The target is a bacterial methylated-DNA--[protein]-cysteine S-methyltransferase, from a family of DNA repair proteins. The site spans a helix bearing both charged and neutral polar side chains, a neighbouring methionine patch and proline-rich loops.

Target sequence: MEQTGKRAAHGPEEFYEEVYSIVRQIPPGKVLTYGAIARMMGRPRHARLVGRALWGTPSGRGIPCHRVVNSRGGTAPGWDGQRNLLENEGVPFHRNGRVVLERCLWQPDGEPPDE

The binder is a nanobody, numbered sequentially along its chain, and starts as: QVQLQESGGGLVQAGGSLRLSCAASGITLKYNEAAWYRQTPGKQRERIAIIVSVYYTKYVDSVKGRFTISRDDAKNTMYLQMNSLIPEDTAVYYCNLRRTDEYGTYNFWGRGTQVTVSS

Co-folded model of the target and the binder:
Amino acid sequence: MEQTGKRAAHGPEEFYEEVYSIVRQIPPGKVLTYGAIARMMGRPRHARLVGRALWGTPSGRGIPCHRVVNSRGGTAPGWDGQRNLLENEGVPFHRNGRVVLERCLWQPDGEPPDE
Amino acid sequence: QVQLQESGGGLVQAGGSLRLSCAASGITLKYNEAAWYRQTPGKQRERIAIIVSVYYTKYVDSVKGRFTISRDDAKNTMYLQMNSLIPEDTAVYYCNLRRTDEYGTYNFWGRGTQVTVSS
């Protein structure tokens, strides 16, 4: 490893901060999946590490972790309030309790909304 | 107070290159939807490039392969490298950040920097 460190792979702190950076960008009423975040980070096989980073998020950071769901639209196990947070933002749910991904998956390269 | 300041515009001959910079204060670039727009007189602003992360950038077809968006998180500055410029790239270029919180969506714009490409 060069002593400059500029070519080093992601370290644990850098990985977590990049996850938080992407999650902060998700608009209210939209969601991403753990896998989508991992792909946006250039780490497509690291969706579990994304989940680990979000599970460990300090509560005072204001990171909208509730906007992240699994690949089937499922909310985080053991987080009873996540659905209510999403519903308050207008996120639709199927009767089986999963998010309707086709209506609320965030597409950053989509048509920009008007002011 | 949020401020976005573009720089690096100017006059360049066709085939040339320019690098635009957008320095931000009062807002953290990497936590917000970041984009470059351009506008010619009498037309609506066109979003030409977005950056979500170093691994997720997108471009409109007219600039793909010629323009590269990037950012330097330590300097809180976004860039647009513009290569192989053509007269049709003549426009005012704006950086844009869009922040969304529980109170709404807020767009922040720079003042713009003129790019003029002569034939």

All structures and outcomes here are computed, and none is measured. Each round edits the incumbent, the best design so far. Residues are the binder's unless assigned to the target.

How would you characterise binding with Y55S + K58R + E102L + N107D?

Prediction: Improved, making this the incumbent. In CDR2, Tyr55 lay against target Met41 and Gly42; the smaller Ser55 still touches that methionine and hydrogen-bonds to its backbone. Arg58 meets target Asp109 as lysine did. In CDR3, Leu102 reaches target Pro28 and Glu89, perhaps suiting that surface better than a negative charge. Asp107 makes no lasting contact. No single edit can take the credit.

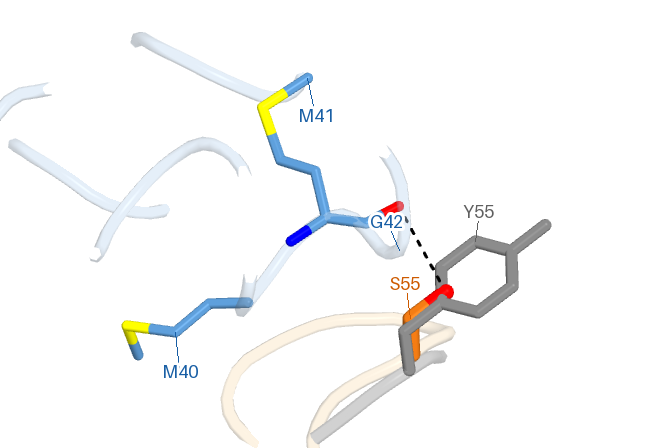
Y55S beside target Met40, Met41 and Gly42, with the old side chain gray, the new orange and target residues blue. Dashes in these pictures mark polar contacts in a single prediction; the text follows the consensus of the predictions, so the two can differ.

With K30R + D101T, would the binder hold the target more firmly?

Prediction: No, far less firmly, with no reliable pose. In CDR1, Lys30 had hydrogen-bonded through its backbone to target Ser21 and Gln25, while Asp101 only grazed target Pro28. Arginine keeps both backbone and charge, so these contacts leave the loss unexplained.

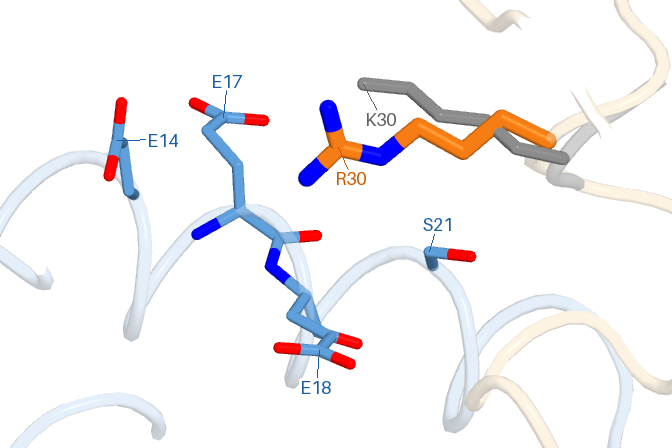
K30R laid onto the earlier pose, near target Glu14, Glu17, Glu18 and Ser21.

How does T28P + K30R + T57Q + D101T look for binding?

Prediction: Very poor, again without a dependable pose. Neither Thr28 in CDR1 nor Thr57 in CDR2 had a steady hold on the target, and replacing them fails to rescue the previous pair.

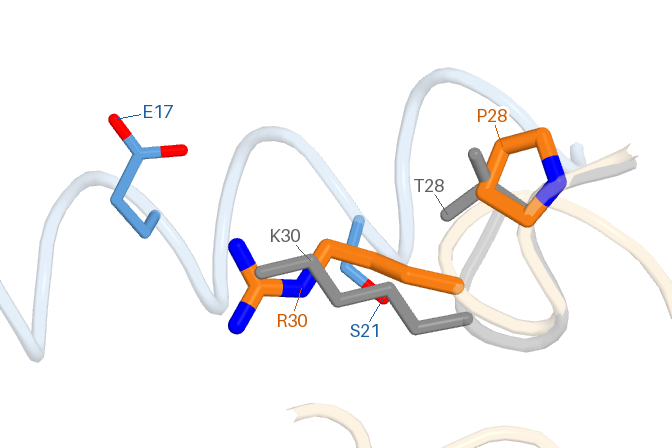
K30R and T28P laid onto the earlier pose, near target Glu17 and Ser21.

Does N32G + D101P compromise binding?

Prediction: Yes, severely; the model cannot place the binder with confidence. Asn32 and Asp101 merely brushed target Gln25 and Pro28, respectively. Glycine loosens a backbone and proline restricts it, so altered loop shapes may be responsible.

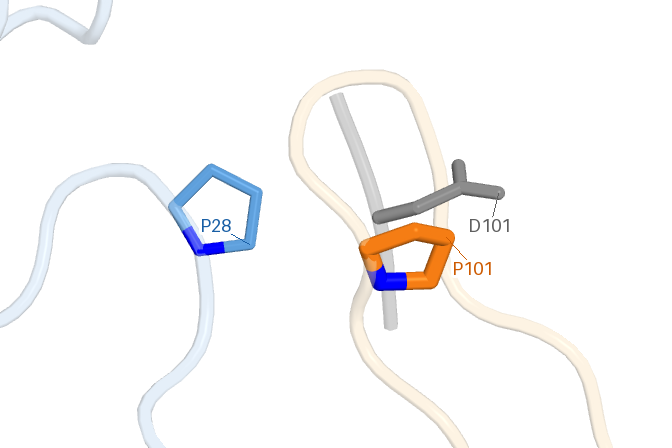
D101P laid onto the earlier pose, beside target Pro28.

Is N32F + E33D likely to strengthen binding?

Prediction: No, it probably weakens it greatly, and no convincing pose emerges. Both CDR1 residues lightly touched target Gln25, and Glu33 also target Trp106. A bulky ring beside a shortened acid may fit poorly here.

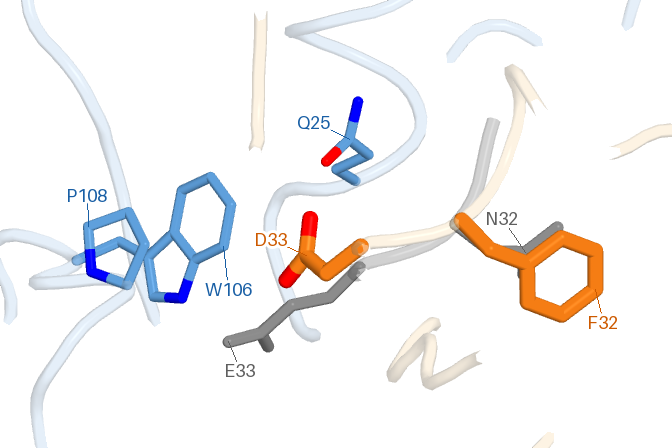
E33D and N32F laid onto the earlier pose, near target Gln25, Trp106 and Pro108.

What is the call on K30H + Y31E + R98W + T100M: keep, cut or indifferent?

Prediction: Cut; binding worsens sharply and the pose is uncertain. Tyr31 had rested on target Ser21 and Arg24 and hydrogen-bonded to target Arg61, while Thr100 lay on target Pro27 and Pro28. Changing both, along with Lys30 and the peripheral Arg98, may disturb too much of the CDR1 and CDR3 footing.

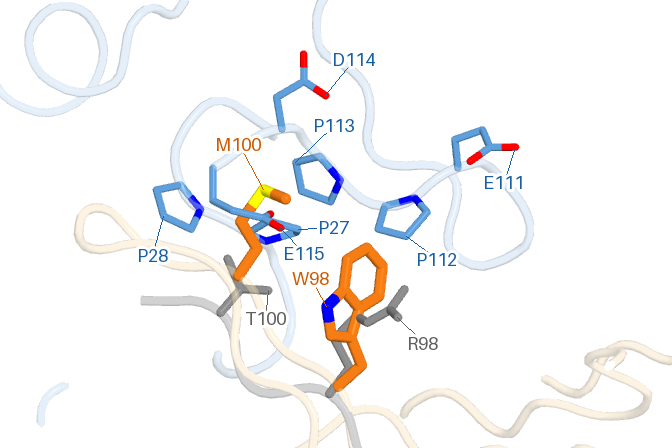
T100M and R98W laid onto the earlier pose, near target Pro27, Pro28, Pro112 and Pro113.

How would you characterise binding with Y31D + E33D + D101Y + T105S?

Prediction: Greatly impaired, in a different pose. Asp31 loses the tyrosine's contacts with the target helix. Asp33 forms a salt bridge with target Arg24, Tyr101 lies along the target loop from Asp109 to Pro113, and Ser105 reaches target Ala8 and Glu18. These new contacts apparently cannot replace the old arrangement.

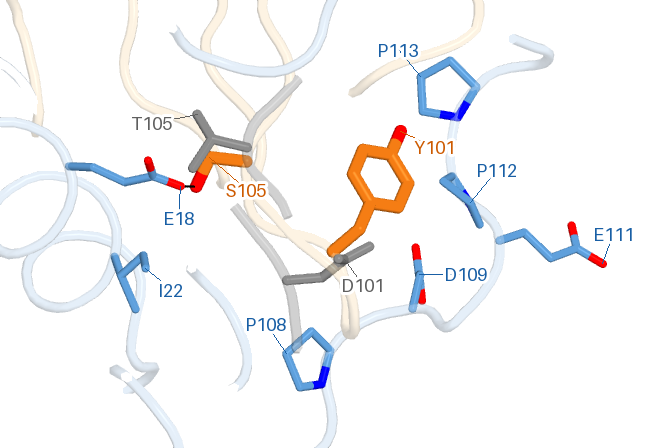
D101Y and T105S, with the old binder laid onto the new pose, near target Glu18, Asp109, Pro112 and Pro113.

With E33T + Y103T, would the binder hold the target more firmly?

Prediction: Yes, more firmly, and this becomes the incumbent. Where Glu33 skimmed target Gln25, Thr33 hydrogen-bonds to it through both side chain and backbone; a short, neutral hydroxyl plausibly suits that amide. Thr103 just brushes target Pro28. Ser53 and Ser55 gain hydrogen bonds to target Glu18, although Ser53 releases the target's Met40 backbone and Leu102 loses its packing.

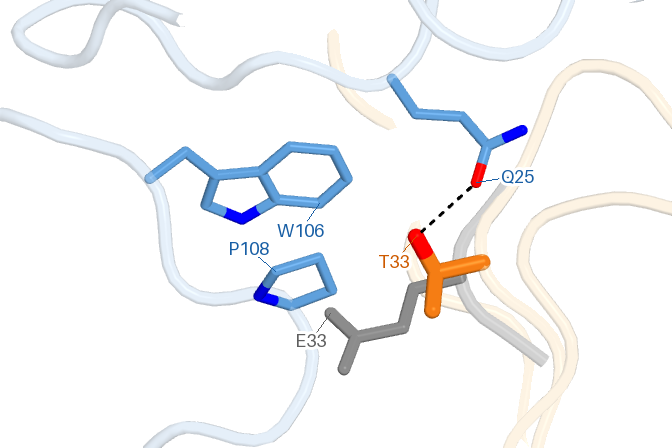
E33T near target Gln25, Trp106 and Pro108.

How does K30R + S53T + S55Y + G104R look for binding?

Prediction: Unremarkable, with binding about unchanged, so the incumbent stays. Arg30 forms salt bridges with target Glu14 and Glu18. Thr53 and Tyr55 give up the serines' bonds to that Glu18 and settle around target Met40 and Met41. Arg104 hardly engages. Gains and losses may cancel.

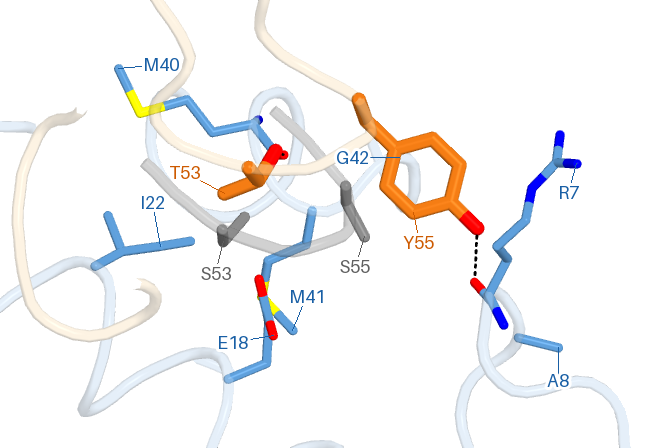
S55Y and S53T near target Glu18, Ile22, Met40, Met41 and Gly42.

Does S53G + S55K + R98F + D101S compromise binding?

Prediction: Yes, badly, leaving no trustworthy pose. Both CDR2 hydroxyls that bonded to target Glu18 disappear, and a long, charged lysine replaces a snug serine at target Met41. That may hurt, but the two CDR3 edits, at lightly contacting positions, could contribute too.

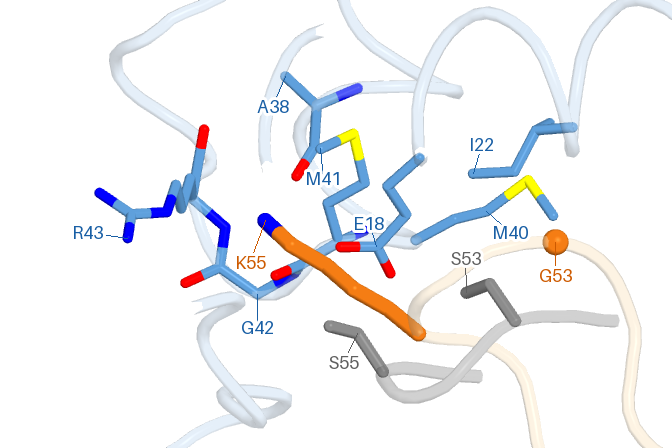
S55K and S53G laid onto the earlier pose, near target Glu18, Ile22, Met40 and Met41.

Is K30R + S55G likely to strengthen binding?

Prediction: No, it is probably neutral and is not carried forward. Arg30 again pairs with target Glu14 and Glu18. Gly55 loses serine's contacts but bonds backbone to backbone with target Met40, as does Tyr56, and Arg58 gains a salt bridge to target Asp109. Backbone contacts seem able to stand in for the missing side chain.

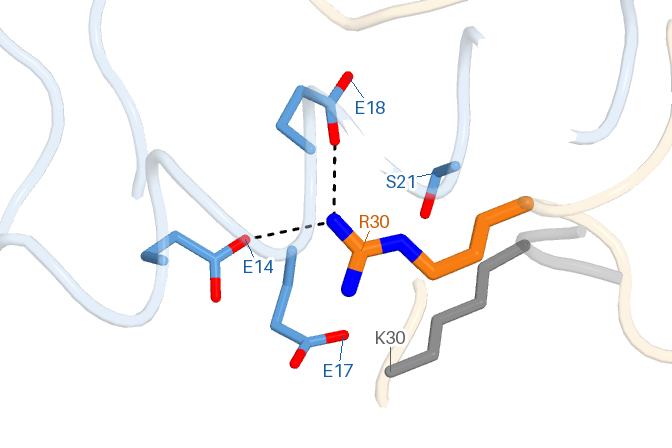
K30R near target Glu14, Glu17, Glu18 and Ser21.

What is the call on K30H + I50R + Y56V + R98L: keep, cut or indifferent?

Prediction: Cut; binding is far worse, with no credible pose. In CDR2, Ile50 covered target Pro108 and Asp109, and Tyr56 spanned target Met40 and Pro108. Adding charge and removing a ring probably spoils this largely nonpolar packing, though the edits at 30 and 98 cannot be cleared.

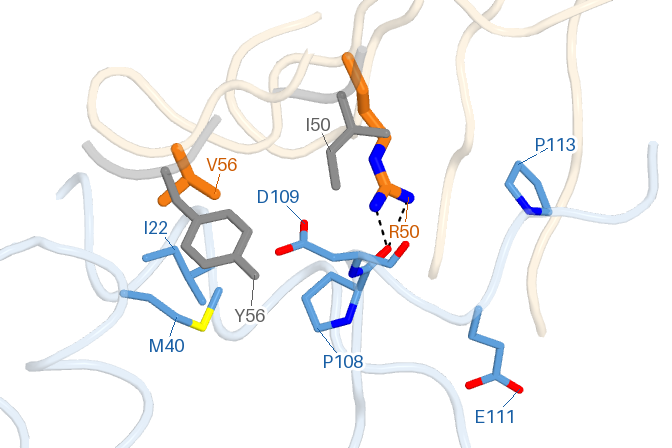
I50R and Y56V near target Ile22, Met40, Pro108 and Asp109.

How would you characterise binding with K30R + V54P + T100S + G104R?

Prediction: Improved, giving a new incumbent. Arg30 retains the backbone bonds to target Ser21 and Gln25 and now packs on that serine. Ser100 sheds threonine's packing but keeps its bond to the target's Gln25 backbone. Pro54 and Arg104 make only glancing contact, though proline may stiffen CDR2. Elsewhere, Arg58 pairs with target Asp109, the Asp101 backbone bonds to target Arg67, and Ser53 trades target Glu18 for Met40. The gain may come from this overall resettling.

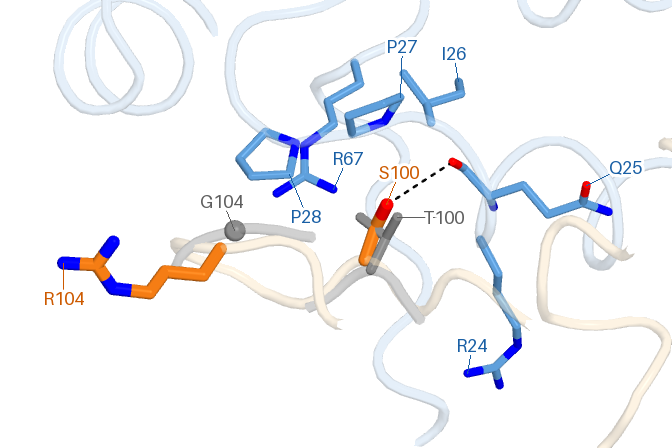
T100S and G104R near target Gln25, Pro27, Pro28 and Arg67.

With Y31S + N32S + S100P + D101Y, would the binder hold the target more firmly?

Prediction: No, about as firmly, so the incumbent stands. Ser31 still meets target Arg24, and Ser32 stays marginal. Pro100 exchanges a hydrogen bond for packing along target Gln25, Ile26 and Pro27, while Tyr101 lets go of target Arg67. The packing, and a salt bridge from Arg30 to target Glu14, may compensate.

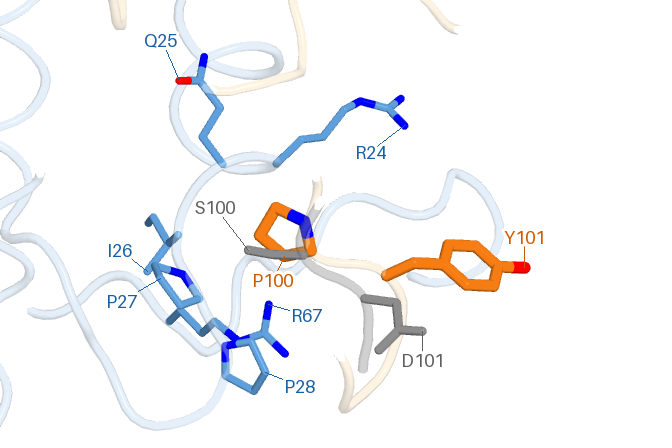
S100P and D101Y near target Gln25, Ile26, Pro27 and Arg67.

How does D101T + Y106E look for binding?

Prediction: Essentially unchanged, and the incumbent remains. Thr101 preserves the bond to target Arg67, which uses the binder's backbone, and position 106 stays out of steady contact. Arg30 and Thr101 coexist here despite failing together earlier, suggesting that the surrounding residues matter.

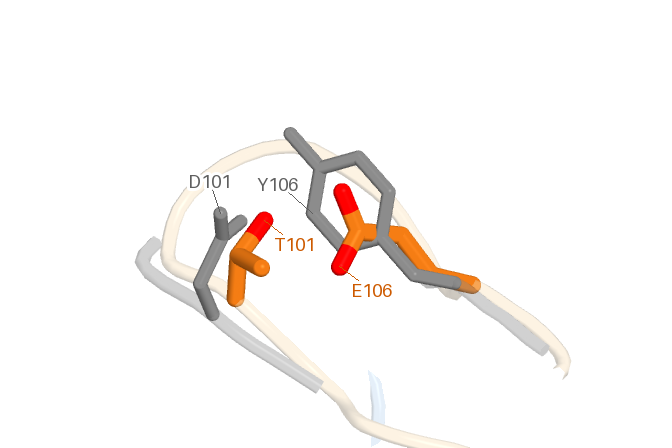
D101T and Y106E, with no target residue close enough to be drawn.

Does R30S + T33E + S55Y + S100T compromise binding?

Prediction: Yes, so it is dropped. Ser30 keeps the backbone bonds but loses its packing. Glu33 leans on target Trp106 instead of bonding to target Gln25. Tyr55 and Thr100 also swap hydrogen bonds for packing, and CDR3 releases target Arg67. Losing so many polar links probably explains the decline.

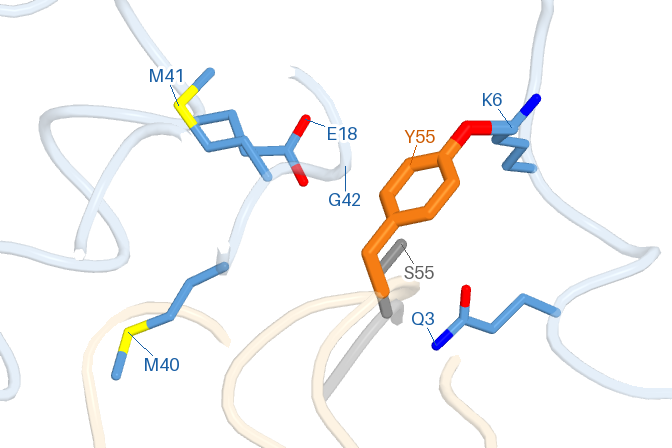
S55Y near target Glu18, Met40, Met41 and Gly42.

Is S53T + L102Q likely to strengthen binding?

Prediction: No, probably neutral, leaving the incumbent in place. Thr53 reproduces serine's packing on target Ile22 and its bond to the target's Met40 backbone. Gln102 loses the backbone bond to target Arg67 at little apparent cost.

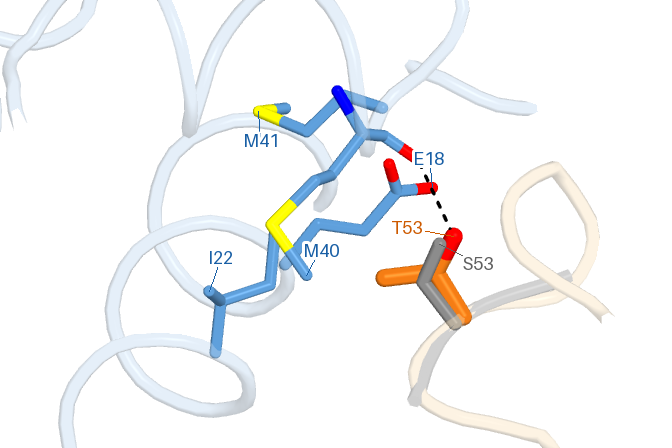
S53T near target Glu18, Ile22, Met40 and Met41.

What is the call on S53D + P54V + S100K + L102G: keep, cut or indifferent?

Prediction: Cut; binding worsens greatly and the pose shifts. Asp53 puts a negative charge near target Glu18, a likely repulsion. Val54 gains contacts at target Met40 and Met41, and Lys100 pairs with target Glu111, but Gly102 disengages and Arg30 loses its hold on target Ser21 and Gln25.

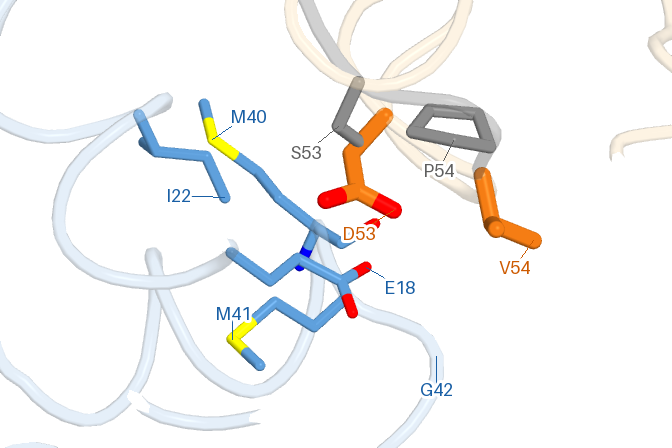
S53D and P54V near target Glu18, Ile22, Met40 and Met41.

The best design overall comes from round 13 and carries K30R + E33T + V54P + Y55S + K58R + T100S + E102L + Y103T + G104R + N107D. Its predicted binding is far better than the start's, with a confidently modelled interface.

Final sequence: QVQLQESGGGLVQAGGSLRLSCAASGITLRYNTAAWYRQTPGKQRERIAIIVSPSYTRYVDSVKGRFTISRDDAKNTMYLQMNSLIPEDTAVYYCNLRRSDLTRTYDFWGRGTQVTVSS

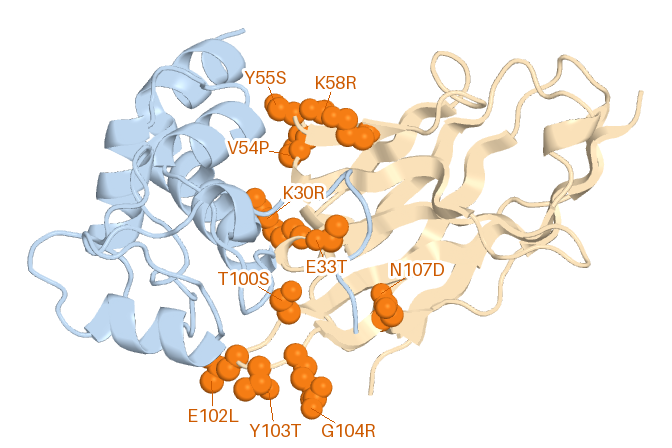
The final complex, with the target pale blue, the binder pale orange and side chains that differ from the start as orange spheres.

What does this target want from a binder?

The predictions favor a hydrogen-bond network around target Gln25, built from the backbones of positions 30 and 52, threonine at 33 and serine at 100, where proline also appears tolerable. Arginine or lysine at 30 suits the acidic target helix. In CDR2 they favor nonpolar Ile50 and Val52 and aromatic Tyr56 around target Pro108, a small hydroxyl at 53 by target Ile22 and Met40, and arginine at 58 facing target Asp109. Position 55 is more forgiving, accepting serine, glycine or tyrosine. Positions 101 and 102 reach target Arg67 through their backbones, which seems to allow some side-chain variety.

The predictions disfavor acids at 31, 33 and 53, charge at 50, a smaller residue at 56 and hydrophobic replacements for Arg98. Each was tried only alongside other edits, so these warnings remain inferences. Extra salt bridges do not reliably improve modelled binding, especially when the pose moves.